The target is an ester cyclase from Pseudomonadota.

Target sequence: MSQPGNATANSHRALIQQAFALQNAHEADALAALHAPDSVFQDIPLQAFPNGHEEMKTLWRDTWASLSNFTMDPDFIIADETGGAASFTMSGTHTGDFPGYPATGNTFSLKGASVIRIVDGKIVEWIDYWSTGDLEQQLQAR

Starting minibinder sequence: MTEEDFKKWFNILLDLIDKDYYENPEEVPDEYEKALKENGASDEDAETVTLIVITYVLFLRYLASR

Predicted complex (target, then binder):
């Protein structure tokens, strides 16, 4: 599609889409490769602040091991020259011990958001938020 | 949702949120989505923008704490 200004926003949107796709494919190495070496990744509800690619990959792999069929399906993505933002539906089955929650076997589906900054085609910041109250309510349904 | 609507509603909520004291709420306050609906947002768009603005504000506080 576009020429200069739109091309940057379109490339950032595509990078964000690719990151969600790799998250949903559970491809930790490929997902980390989209991030700059010193990228800041934060899962704020979990208070997870990994330092560097290896800790990011560990966080993601631990999540996928604890939450069977875990996905974060984006339903809105907006991008500009600095990066972008997204909202998503996060879902899975609680089959492993999640921090603070022994496995319940229950499924969940809840909304969250990401804020993303991109520099020179690499993610330098990726911040997630979702409601712990919403998750707790769904996991308590036995 | 259009980019123009997103930016308008994003800025409405930025003006509303007390960035100095907002840290990591266990749930999204109802008045944020209500404010956006009063400004014409659908239920779905109000939820989307509210979550994104909260995520952004939480990140700004992280940066300020470093």
């Amino acid at each position: 599609m576009s020429q200069p200004g739109n091309a940057t926003a379109n490339s950032h949107r595509a990078l964000i889409q690719q990151a969600f796709a790799l998250q949903n494919a559970h491809e930790a190495d490929a997902l980390a490769a989209l991030h700059a070496p010193d990228s800041v990744f934060q899962d704020i509800p979990l208070q997870a602040f990994p330092n560097g690619h290896e800790e990011m990959k560990t966080l993601w792999r631990d999540t996928w091991a604890s939450l069977s069929n875990f996905t974060m399906d984006p339903d809105f993505i907006i991008a500009d020259e600095t990066g972008g933002a997204a909202s998503f539906t996060m879902s899975g089955t609680h089959t492993g011990d999640f921090p603070g929650y022994p496995a319940t076997g229950n499924t969940f589906s809840l909304k969250g958001a990401s804020v993303i900054r991109i520099v020179d085609g690499k993610i330098v910041e990726w911040i997630d938020y979702w409601s712990t109250g919403d998750l707790e309510q769904q996991l308590q349904a036995r | 949702m259009t980019e123009e609507d997103f930016k308008k509603w994003f800025n409405i909520l930025l003006d509303l949120i007390d960035k100095d004291y907002y840290e990591n709420p266990e749930e999204v306050p109802d008045e944020y989505e209500k404010a956006l609906k009063e400004n014409g947002a659908s239920d779905e768009d109000a939820e989307t923008v509210t979550l994104i603005v909260i995520t952004y504000v939480l990140f700004l506080r992280y940066l300020a704490s470093r």

All structures and outcomes below are predictions from a structural model, plausible but unverified by measurement.

## Trial 1: E47Q/L51E/Y62R

The starting design is the first baseline. In its helix 4, E47 touches target K111, L51 touches K111, G112 and Y129, and Y62 touches Q42. The thing to know about E47Q/L51E/Y62R is that it is predicted to weaken the interaction greatly. No reliable pose emerges. Burying a charge at position 51 may be costly, although that mutation is not isolated.

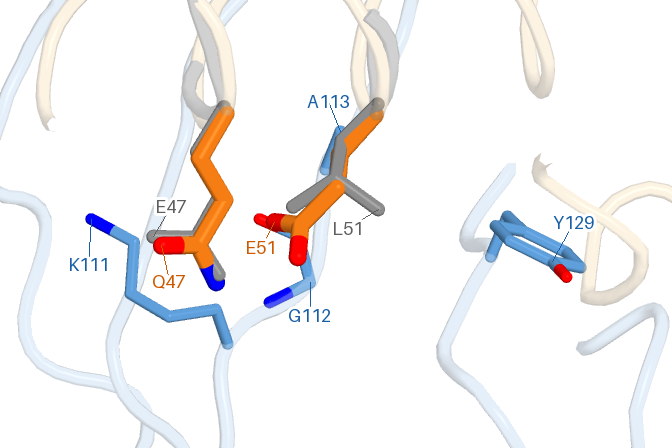
L51E and E47Q overlaid on the baseline pose, with old side chains gray, new ones orange, and target K111, G112, A113 and Y129 blue. Here and below, any dashes link polar atoms that lie close in one sampled model; the text goes by what most predictions agree on, which may be fewer bonds.

## Trial 2: Y22I

Binder Y22, in helix 2, has no persistent target contact. From what the model says, Y22I likely has little effect on binding, and it is not kept. I22 also stays off the target. Elsewhere, binder E26 gains contact with target Y129, while hydrogen bonds to target S87, Y129 and S131 disappear, suggesting that they contribute little.

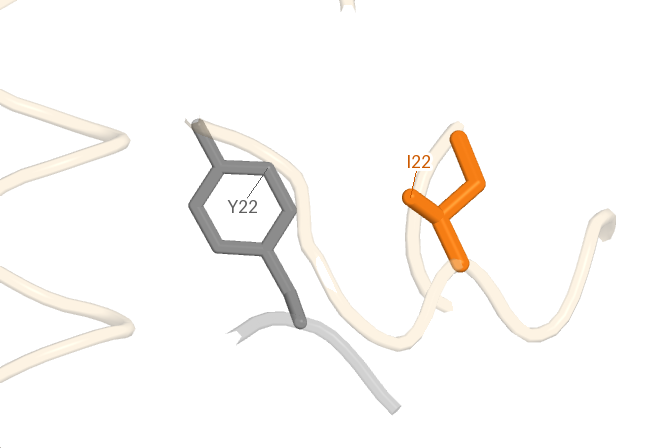
Y22I, with the old binder overlaid on the new pose and no target residue close enough to draw.

## Trial 3: E26A/I54V/Y56F

Binder loop residue E26 makes backbone hydrogen bonds with target S131 and G133. In helix 4, I54 touches target Y129 and Y56 touches V115. Probably, E26A/I54V/Y56F leaves the binder holding the target far less tightly in the model. Its placement becomes uncertain. Reduced packing against Y129 could contribute, but the effects cannot be separated.

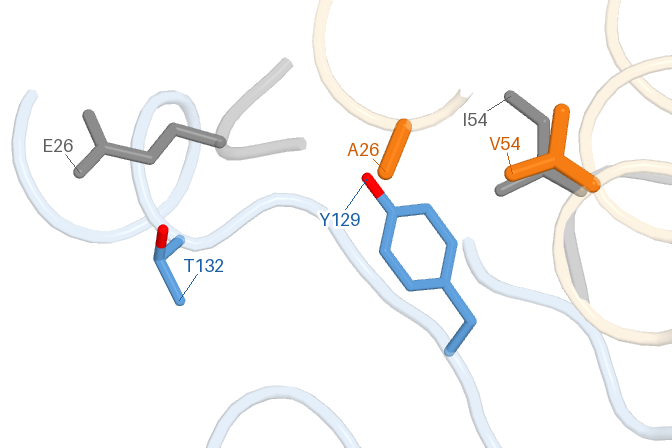
E26A and I54V overlaid on the baseline pose beside target Y129 and T132.

## Trial 4: D18L

D18 lies in a binder loop and makes no lasting target contact. The thing to know about D18L is that it sharply weakens the predicted interaction. The model finds no dependable pose. Contacts do not explain this, though the aspartate might support the binder's own fold.

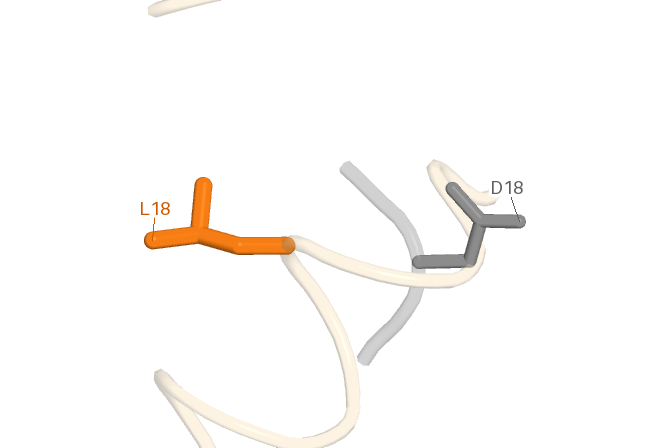
D18L overlaid on the baseline pose, with no target residue nearby.

## Trial 5: K7Y/S42T/F59Y

Binder K7 (helix 1) and S42 (a loop) lack stable target contacts, while F59 (helix 4) rests on target E125 and I127. From what the model says, K7Y/S42T/F59Y likely enhances binding, and all three mutations enter the baseline.

Y7 reaches target I78, and T42 remains off the interface. Y59 keeps the phenylalanine's contacts, adds target V115 and hydrogen-bonds to E125. Added nonpolar packing and a hydroxyl suited to the carboxylate may both help, but no mutation can be credited alone. The peripheral contact changes of trial 2 recur, so they probably do not explain the gain.

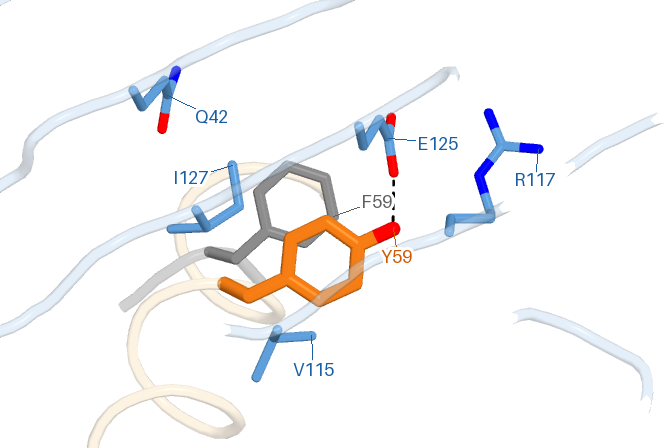
F59Y beside target Q42, V115, R117, E125 and I127.

## Trial 6: M1I/Y62L/R66H

In the new baseline, N-terminal M1 touches target F76, Y62 touches V40 and Q42, and C-terminal R66 forms a salt bridge with E125. Probably, M1I/Y62L/R66H leaves the modelled complex much less tightly bound. I1 still meets F76, but L62 only grazes target Q42, I44 and I127, and H66 disengages. Binder E26, E47 and T48 also lose contacts. A looser grip at the end of helix 4 is a plausible cause.

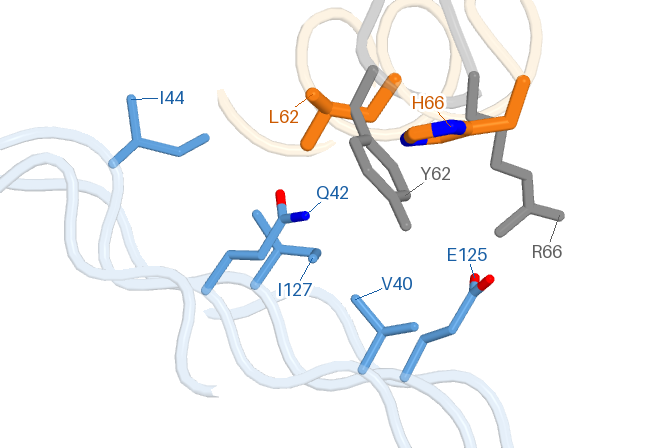
Y62L and R66H beside target V40, Q42, I44, E125 and I127.

## Trial 7: Y7E/T55I/Y62L

Binder Y7 touches target I78, and Y62 touches V40 and Q42. T55, in helix 4, sits against target strand residues A113, S114, V115, I127 and Y129. The thing to know about Y7E/T55I/Y62L is that it is expected to weaken the interaction severely. No convincing pose remains. Isoleucine may crowd the threonine's site, while the other mutations remove aromatic packing.

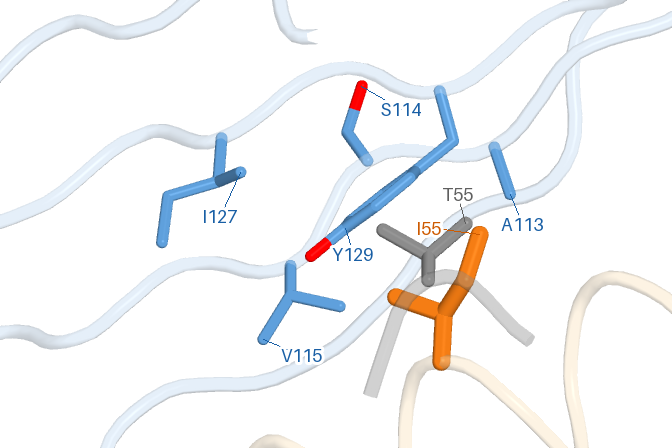
T55I among target A113, S114, V115, I127 and Y129.

## Trial 8: L63K

Binder L63, in helix 4, only brushes target E125. From what the model says, L63K likely leaves binding about the same, and the baseline stands. K63 forms a salt bridge with E125, and binder E3 forms another with target R13. The cost of shedding water from these charges may offset their attraction.

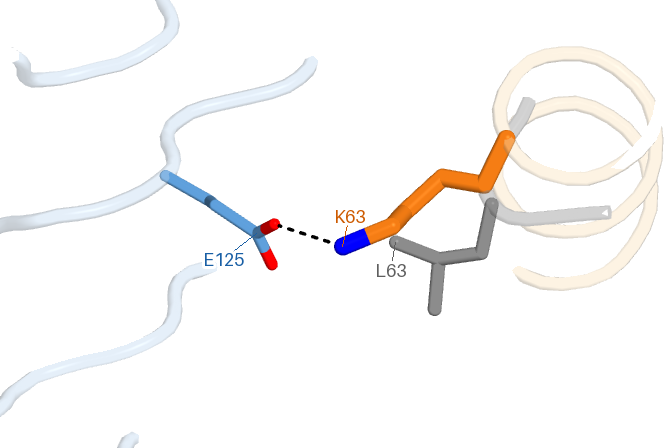
L63K beside target E125.

## Trial 9: F6M/L51V/Y62L

Binder F6, in helix 1, lies against target F76 and I78. L51 meets target K111, G112 and Y129, and Y62 meets V40 and Q42. Probably, F6M/L51V/Y62L leaves the binder far less tightly attached in the model. It cannot be placed reliably. Each mutation removes bulk, so the interface may be underfilled.

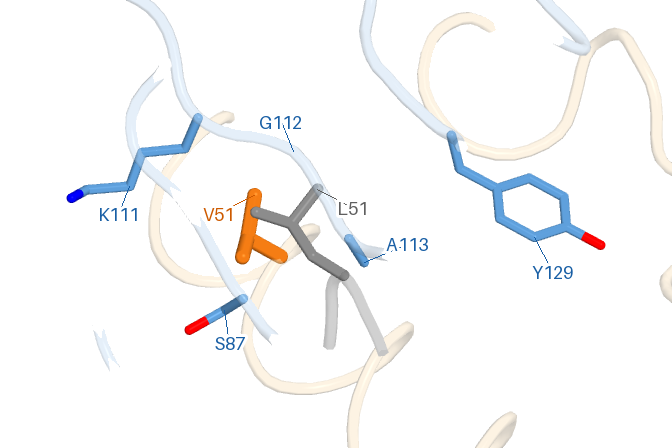
L51V beside target S87, K111, G112, A113 and Y129.

## Trial 10: T48Q

Binder T48, in helix 4, contacts target F76 and S87. The thing to know about T48Q is that it greatly weakens the computed interaction. The pose is left unresolved. The longer glutamine probably fits poorly where the helix lies against the target's strands.

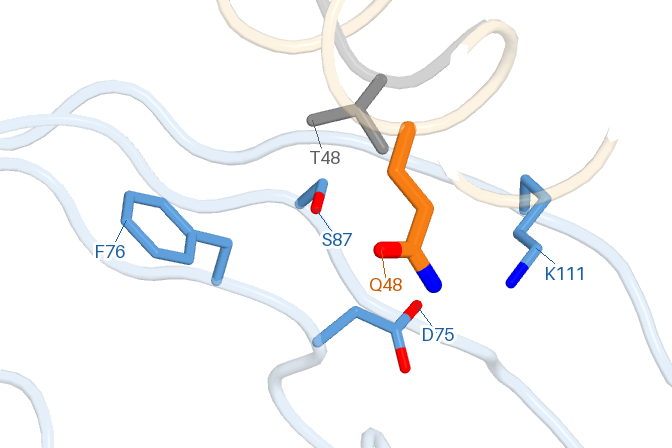
T48Q beside target D75, F76, S87 and K111.

## Trial 11: E3D/T48N/T55K

Binder E3, in helix 1, touches target I78, T48 touches F76 and S87, and T55 covers A113–V115, I127 and Y129. From what the model says, E3D/T48N/T55K likely diminishes binding substantially. D3 keeps I78 and adds a salt bridge to target R13, while N48 hydrogen-bonds to S87 but leaves F76. K55 retains only A113 and Y129. A long, charged side chain may suit this largely nonpolar site poorly, though its effect is not isolated.

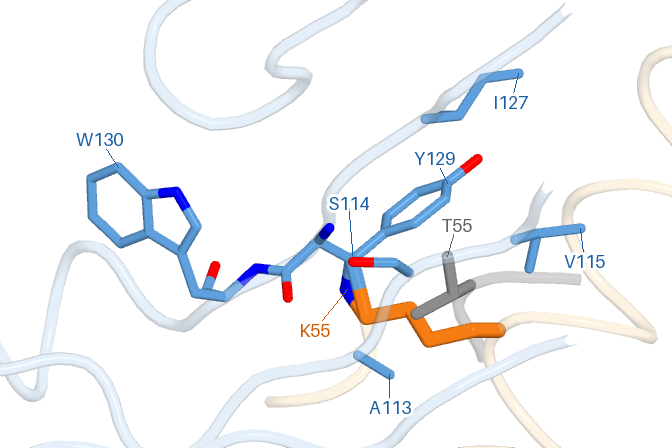
T55K among target A113, S114, V115, I127, Y129 and W130.

## Trial 12: E26V/E47T/L58R

Binder E26 touches target Y129, E47 touches K111, and L58, in helix 4, touches I44 and Y129. Probably, E26V/E47T/L58R leaves the modelled binder holding the target less tightly. V26 loses contact, T47 scarcely reaches K111, and binder Y59 slips off target V115. R58 keeps the leucine's partners, but its charge may be unwelcome beside I44.

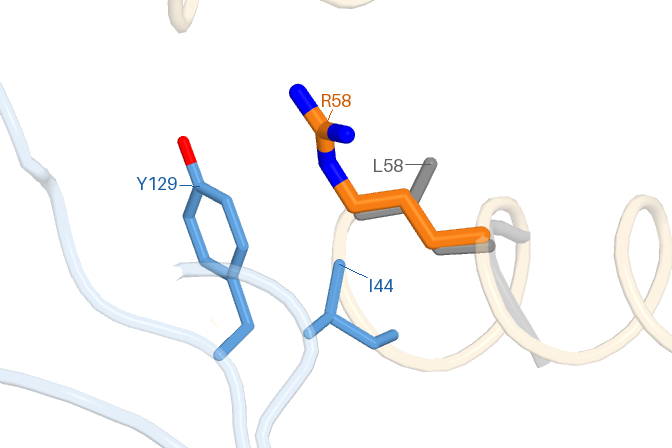
L58R beside target I44 and Y129.

## Trial 13: F6I

Binder F6 rests on target F76 and I78. The thing to know about F6I is that it is predicted to weaken the interaction drastically. No trustworthy pose results. Hydrophobicity alone seems insufficient, perhaps because branched isoleucine lacks the ring's reach and flat face.

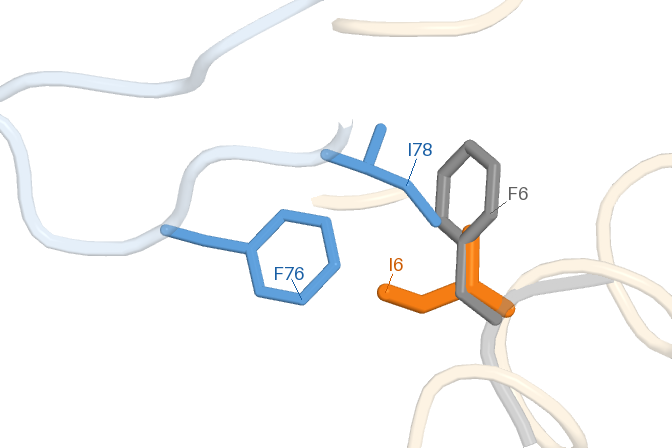
F6I overlaid on the baseline pose beside target F76 and I78.

## Trial 14: F6V/T48L/I54Y

Binder F6 contacts target F76 and I78, T48 contacts F76 and S87, and I54 contacts Y129. From what the model says, F6V/T48L/I54Y likely diminishes binding greatly. The complex has no well-defined arrangement. This fits the earlier sensitivity to losing the ring at 6 and enlarging 48, and leaves the effect of I54Y unknown.

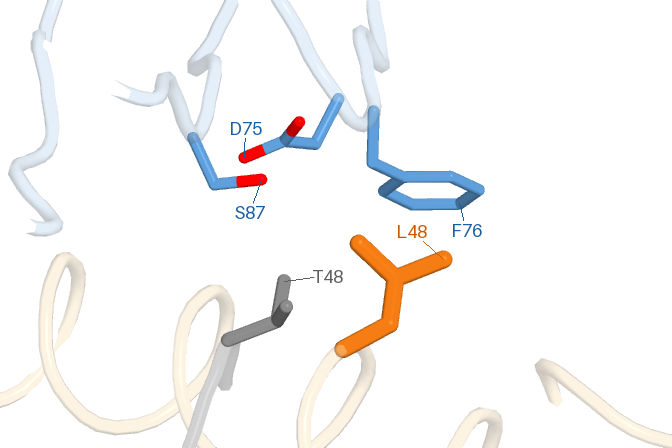
T48L beside target D75, F76 and S87.

## Trial 15: E3Q

Binder E3 lies against target I78. Probably, E3Q leaves the binder much less tightly bound in the model. Q3 still touches I78, but binder T48 loses target S87 and binder L51 loses target Y129. These changes hardly explain so large a loss. The negative charge may matter near target R13, although the baseline shows no persistent salt bridge there.

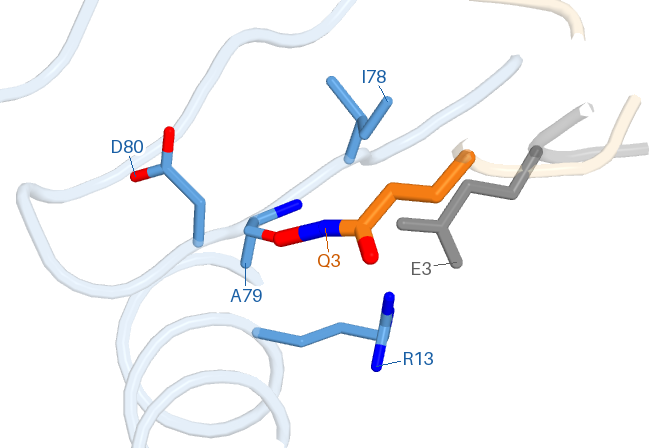
E3Q beside target R13, I78, A79 and D80.

## Trial 16: F6Q

The ring of binder F6 covers target F76 and I78. The thing to know about F6Q is that it severely weakens the predicted interaction. The model cannot settle on a pose. A polar amide is presumably a poor substitute for a ring on this hydrophobic patch.

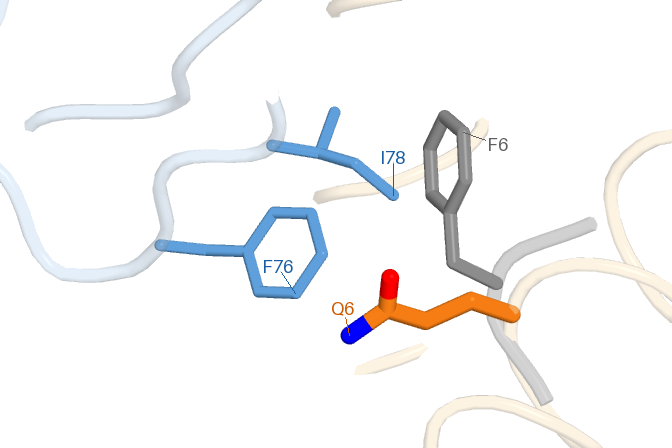
F6Q overlaid on the baseline pose beside target F76 and I78.

## Trial 17: L58F

Binder L58 touches target I44 and Y129. From what the model says, L58F likely enhances binding, and it joins the baseline. F58 keeps both partners, and its larger ring probably fills the space beside them better. Binder Y62 also exchanges target Q42 for E125, and binder E47 releases target K111.

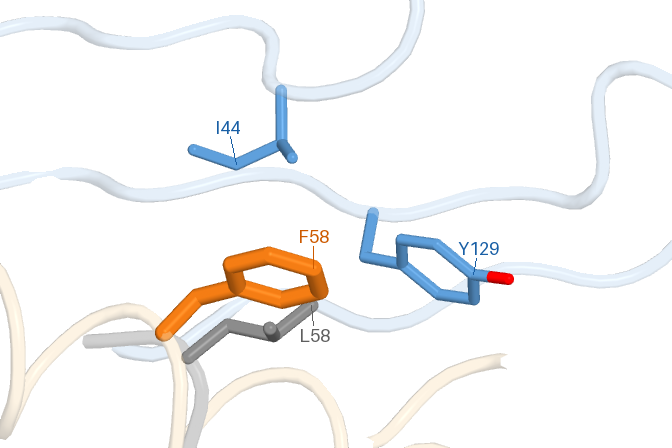
L58F beside target I44 and Y129.

## Final design and target preferences

The best design carries K7Y/S42T/L58F/F59Y and is predicted to bind far better than the start.

Final sequence: MTEEDFYKWFNILLDLIDKDYYENPEEVPDEYEKALKENGATDEDAETVTLIVITYVFYLRYLASR

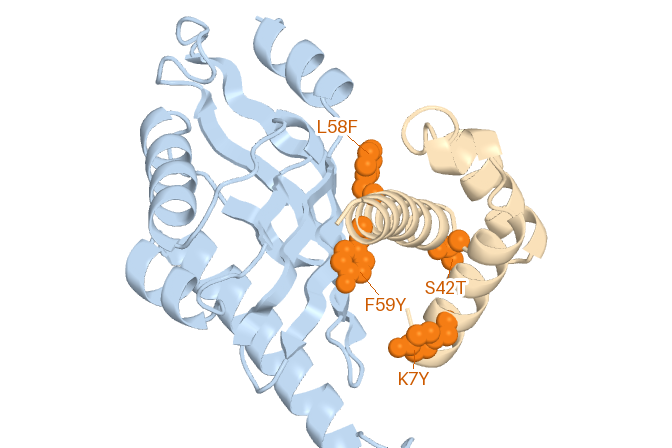
The final complex, with the target pale blue, the binder pale orange and the mutated side chains as orange spheres.

The predictions favor a largely nonpolar binder face laid across the target's strands. Binder M1, E3, F6 and Y7 cover target F76 and I78, with single mutations supporting an aromatic ring at 6 and an acidic residue at 3. Along helix 4, the favored pattern has compact threonines at 48 and 55 amid the bulkier L51, I52, I54 and Y56. It continues with phenylalanine at 58 against target I44 and Y129, and with Y59, Y62 and R66 around target E125. Of these later positions, only 48 and 58 are tested individually.

The predictions disfavor removing the ring at 6, neutralizing E3, lengthening T48 and replacing the binder's noncontacting D18 with leucine. Less certainly, they argue against charges at 51, 55 and 58 and leucine at 62. An extra salt bridge from position 63 brings no evident predicted benefit.